The target was a bacterial nucleotidyltransferase, or possibly one domain of it. Its site combined a largely hydrophobic helical surface with neighbouring strands and loops rich in charged side chains. The binder was a nanobody, numbered here sequentially along the chain rather than by an antibody scheme.

Target sequence: MALRQEILSTLKQAKNALTDRYGIQALALFGSYSREDANTDSDVDILVELKSPIGIRFIDLADELETLLHRKVDLVSRNGIKPKYFASIERDLIYV

Starting nanobody: QVKLEESGGGLVQAGGSLRLSCAASGRTSSIYLMGWFRQTPGKERELVAAIFRRGRFPHYADSVKGRFTISRDNAKSTVYLQMNSLKPEDTAVYYCAARIFLSSRLYWGPGTQVTVSS

Computed backbone of the complex, before any changes:
Amino acid sequence: MALRQEILSTLKQAKNALTDRYGIQALALFGSYSREDANTDSDVDILVELKSPIGIRFIDLADELETLLHRKVDLVSRNGIKPKYFASIERDLIYV
Amino acid sequence: QVKLEESGGGLVQAGGSLRLSCAASGRTSSIYLMGWFRQTPGKERELVAAIFRRGRFPHYADSVKGRFTISRDNAKSTVYLQMNSLKPEDTAVYYCAARIFLSSRLYWGPGTQVTVSS
């Protein structure tokens, strides 16, 4: 199984539980793992759309994703990205 | 082992600016996330801003978006919080925190007081 597909499968399997716990409206992979050009130093870039702000639990969500994937995670909330930066990642987004 | 030390706190008039610094020492290469929290007496610490090691998309609390900017200098193992347009409700002890990859623990600094007078 390709590494991208392994990550996507893990996120897809976890999505319902994460949604219930954190109020997720959308969960997506982007960046080098989505493009399949990641190296050993690459973080897994994950976009999350949240129904409402979750405060410190944003860090808990990132930790949970890190544990599930056994990789460093760069977690980004949809509401926190400036429109210009969102346009730069939009082509890479793979929603689960 | 990671040790954190904040600096830059103080007293400032409403509308003013302060820049906080947090220097990390120890096993700093293992730090994947750093952030700033704040606490007023009798309340829980609240997340102000967080930044992952690449620093591309910082996360901010809604109450500080557009006014505060978090940044990170990995060469110096230091995180900064530029606080602009300060309001009396920003008055708090500000804590630096760090998370190590696959650790269940946040490491905390001793905190620095920020007081915003009207």

Nothing was tested at the bench: all structures and effects on binding were computed. Each trial made swaps in the nanobody and was compared with the parent, the best design up to that point.

## Trial 1: F57I and F101M

F57I with F101M ranked far lower than the parent. In CDR2, F57 had rested against the target's F30, V76, I81 and Y85; in CDR3, F101 had lain along target E66, H70, R71 and K72. Losing two broad rings may have cost too much packing, but the variant could not be placed reliably.

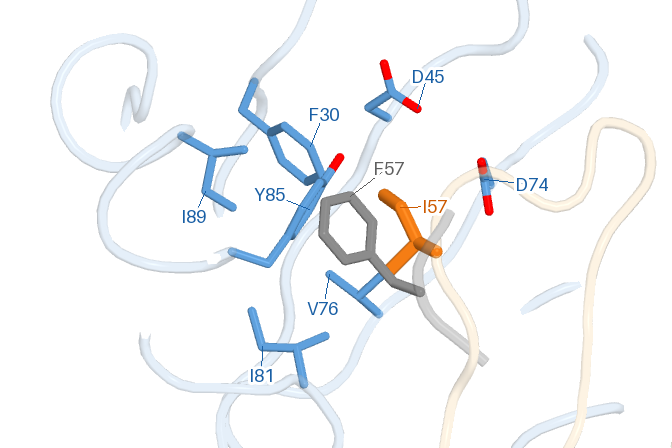
F57I near target F30, V76, I81 and Y85, with the old side chain gray, the new one orange and target residues blue. Here and below, any dashes link polar atoms that lie close in one sampled model; the description keeps to bonds found in a majority of the models.

## Trial 2: I100E and S103R

I100E and S103R improved predicted binding, and both were kept. In CDR3, position 100 made no lasting contact before or after, while R103 newly grazed target D63. Elsewhere, the binder's Y32 gained hydrogen bonds to target E66 and the V73 backbone, and its L102 lost a backbone bond to E66. The benefit may have been indirect.

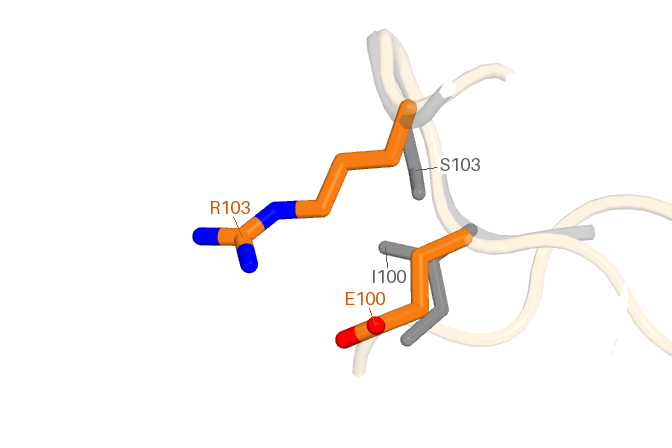
I100E and S103R, with no target residue close enough to draw.

## Trial 3: F52N

With F52N alone, predicted binding was greatly reduced, and no dependable pose emerged. This CDR2 ring had nestled among the target's F58, A62, D74 and L75. Small, polar asparagine presumably could not fill that mostly nonpolar space.

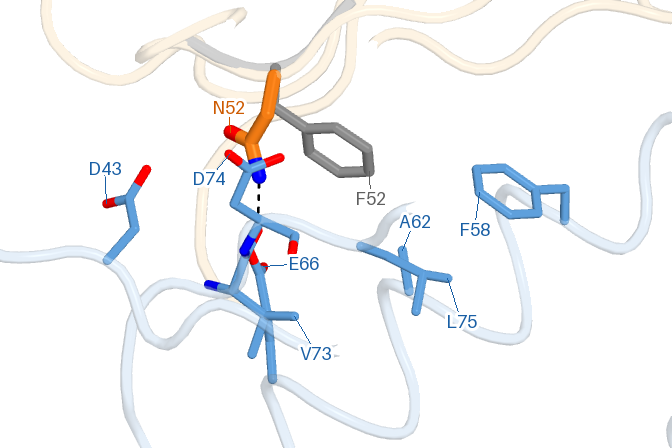
F52N among target F58, A62, D74 and L75.

## Trial 4: L102Q and S104N

The CDR3 pair L102Q and S104N ranked lower. Leucine had leaned on target E66, which glutamine only brushed, and position 104 lost its faint contact with target D63. The binder's Y32 also let go of target V73, suggesting a loosening beyond the swapped positions.

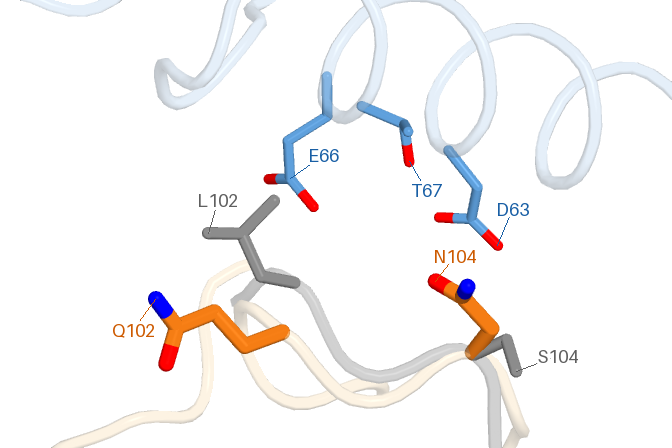
L102Q and S104N beside target D63, E66 and T67.

## Trial 5: S29F and F57H

The design carrying S29F and F57H was predicted to bind more tightly and became the parent. Position 29, in CDR1, stayed free of steady contacts. H57 gave up target F30 but retained V76, I81 and Y85 and hydrogen-bonded to the K82 backbone. A ring that both packs and bonds plausibly helped, though it was not tested alone. Meanwhile, the binder's Y32 lost its hydrogen bonds.

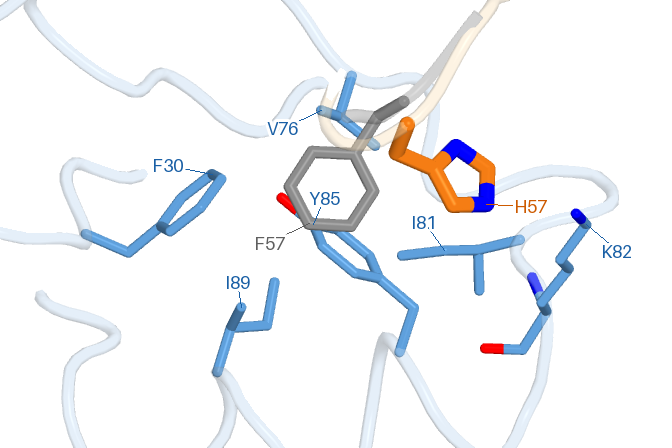
F57H near target V76, I81, K82 and Y85.

## Trial 6: R53I and R99F

Combining R53I with R99F greatly reduced predicted binding and left the pose uncertain. In this parent, R53 of CDR2 had formed a salt bridge with target E66, and R99 of CDR3 with target D63. Neither hydrophobic replacement could pair with a carboxylate, a likely cause of the drop.

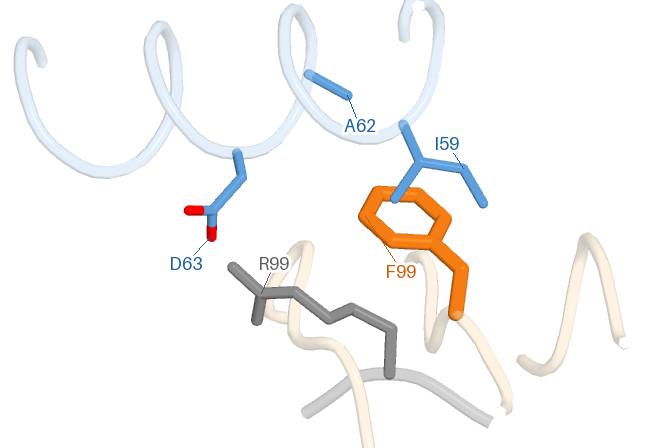
R99F beside target I59, A62 and D63.

## Trial 7: Y32Q

Y32Q ranked higher and was carried forward. The CDR1 tyrosine had by then no stable contact. Glutamine lay against target K72 and hydrogen-bonded to target D43 and the V73 backbone. Its flexible side chain, ending in an amide that can both donate and accept hydrogen bonds, probably fitted this polar spot better.

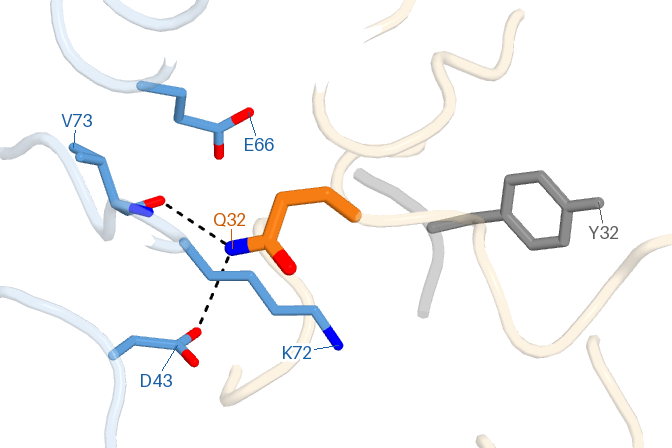
Y32Q with target D43, E66, K72 and V73.

## Trial 8: G55D and L106D

G55D plus L106D was predicted to bind much more weakly. The binder's G55, in CDR2, had skimmed target D74, and L106, in CDR3, had skimmed target I56 and I59. Neither aspartate held a contact, and the binder's R54 and H57 lost their bonds to the target backbone. Negative charge probably suited neither the acidic nor the oily neighbours.

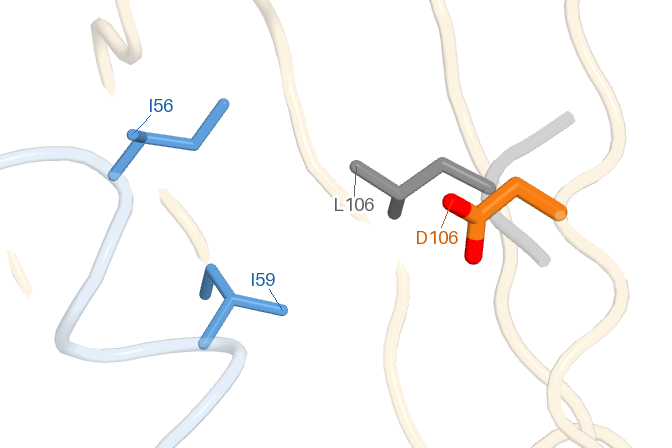
L106D near target I56 and I59.

## Trial 9: R53Y and L102N

Predicted binding fell sharply with R53Y and L102N. R53, though close to the target's positive K72, had been salt-bridging target D41 and D43 and bonding to the D41 backbone. Tyrosine kept none of this, and N102 scarcely reached target E66. The binder's H59 and K65 gained hydrogen bonds, but these apparently did not compensate.

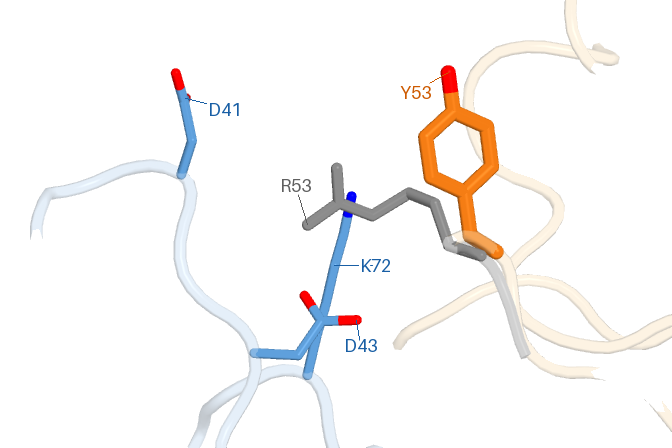
R53Y beside target D41, D43 and K72.

## Trial 10: L33Y and L102G

L33Y together with L102G ranked far lower. In CDR1, Y33 preserved leucine's contact with target I59 and added a hydrogen bond to target D63. However, G102 lost target E66, and the binder's framework F37 parted from I59. Lost packing may have outweighed the new bond.

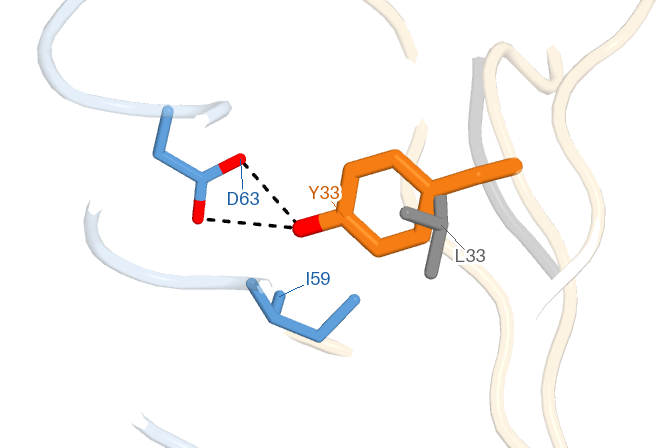
L33Y against target I59 and D63.

## Trial 11: G55E and S104R

G55E and S104R reduced predicted binding. The binder's E55 only grazed target D74, as glycine had, and R104 lost serine's slight touch on target D63. These small changes explain little, although repulsion between E55 and D74 was possible.

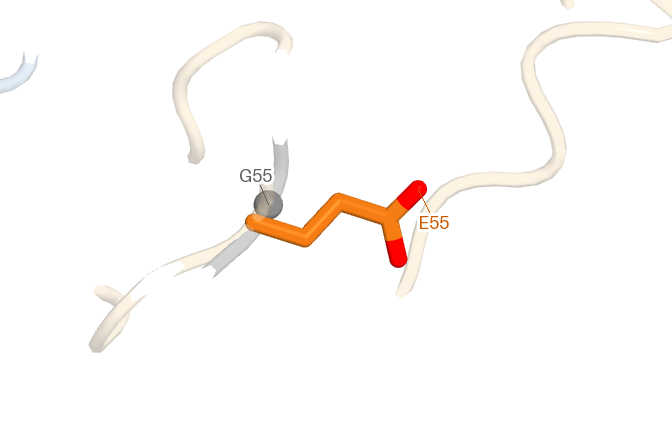
G55E, with no target residue near enough to show.

## Trial 12: G55P and H57W

The variant with G55P and H57W was predicted to bind far more weakly. The binder's P55 no longer reached target D74. W57 kept target V76 and Y85 and added F30 and I89, but lost I81 and the K82 backbone bond. The bulkier ring may have sat poorly, or proline may have strained CDR2.

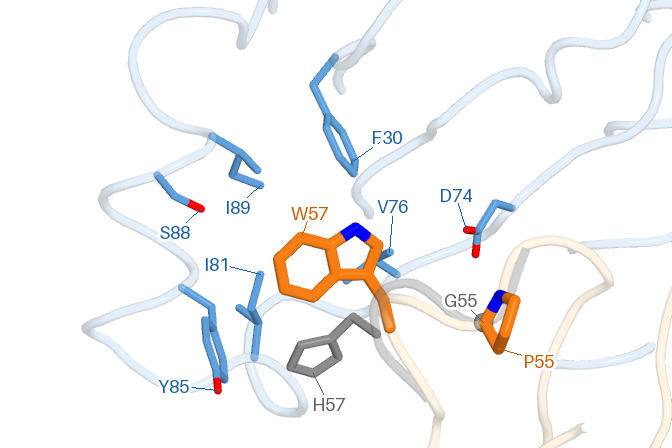
H57W and G55P with target F30, D74, V76, I81, Y85 and I89.

## Trial 13: R54I and S104K

R54I with S104K ranked below the parent. In CDR2, R54 had held target D41 by a salt bridge and a backbone hydrogen bond; isoleucine merely brushed target D43 and D74. K104 touched target D63 as lightly as serine had, and the binder's H57 lost its backbone bond. The missing arginine seemed the likelier cause.

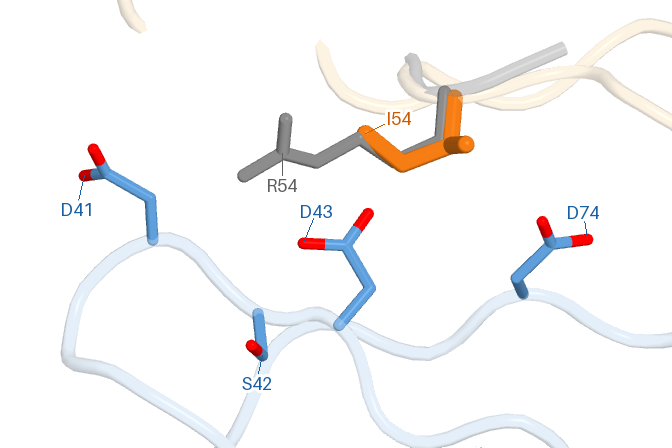
R54I near target D41, D43 and D74.

## Trial 14: R99G

R99G by itself greatly reduced predicted binding, and the model found no convincing placement. The arginine had lain against target D63 and salt-bridged both D63 and E66. Glycine removed charge and bulk together, suggesting that this side chain anchored CDR3.

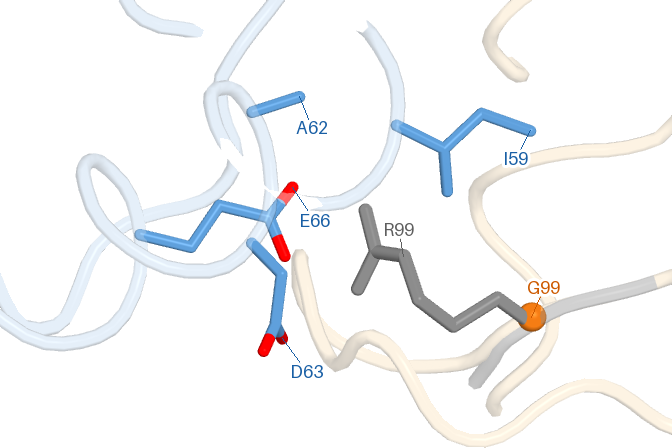
R99G laid onto the parent's pose, beside target I59, A62, D63 and E66.

## Trial 15: L33F and R54M

For L33F with R54M, the ranking dropped steeply. F33 met target I59 just as leucine had. M54 settled against target D43 but lost both links to D41, and the binder's H57 again lost its backbone bond. Despite new contacts elsewhere, an uncharged side chain seemed a poor match for this acidic loop.

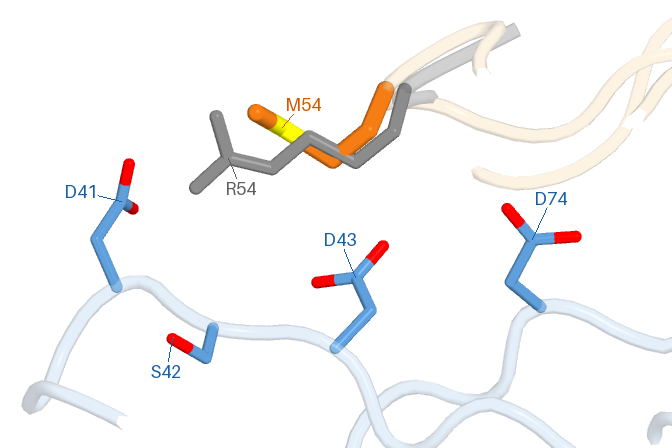
R54M near target D41, D43 and D74.

## Trial 16: R56Y and F101L

R56Y and F101L greatly reduced predicted binding. In CDR2, R56 had formed a salt bridge with target D45, whereas tyrosine only skimmed target D74 and Y85. L101 retained target E66 and K72 but not R71, and the binder's R54 lost its bond to the target D41 backbone. Either swap could have been responsible.

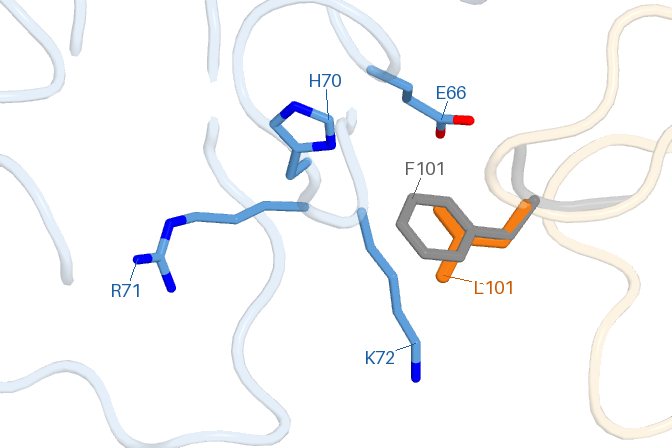
F101L alongside target E66, H70, R71 and K72.

## Trial 17: F52L and H59E

The CDR2 swaps F52L and H59E ranked far lower, with no trustworthy pose. Both original rings had pressed against target F58. Leucine was hydrophobic but smaller, and glutamate brought charge to a nonpolar surface, so either may have undermined the packing.

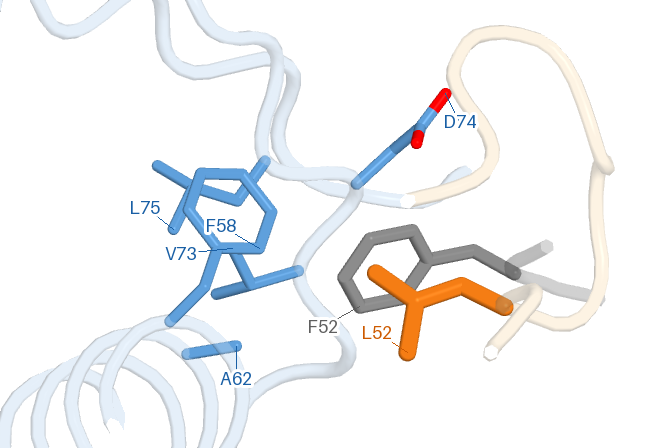
F52L among target F58, A62, V73, D74 and L75.

## What the predictions favor

The best design came from trial 7 and carried S29F, Y32Q, F57H, I100E and S103R. It ranked far higher than the start, with a confidently modelled interface.

Final nanobody: QVKLEESGGGLVQAGGSLRLSCAASGRTFSIQLMGWFRQTPGKERELVAAIFRRGRHPHYADSVKGRFTISRDNAKSTVYLQMNSLKPEDTAVYYCAAREFLRSRLYWGPGTQVTVSS

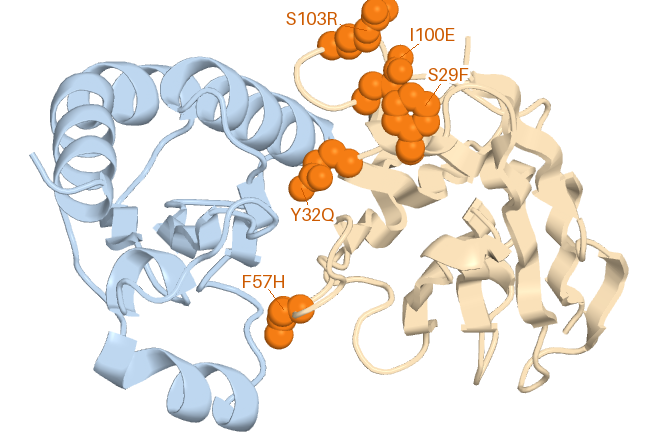
The final complex, with the target pale blue, the binder pale orange and side chains that differ from the start as orange spheres.

The predictions favored a hydrophobic centre. The binder's F52 sat against target F58, A62 and L75, supported by its H59, while its L33 and F37 covered target I59. In CDR3, F101 and L102 lay against target E66.

Around that centre, they favored arginines facing target carboxylates: R53 and R54 at the D41 loop, R56 at D45, and R99 at D63 and E66. They also favored polar side chains able to reach the target's backbone, with Q32 bonding to V73 and H57 to K82.

Single swaps gave the firmest guidance, supporting phenylalanine at binder position 52, arginine at 99 and glutamine at 32. Paired swaps argued more tentatively against removing the CDR2 arginines, trimming F101, making L102 polar or tiny, putting isoleucine or tryptophan at binder position 57, and adding acids at binder positions 55, 59 or 106.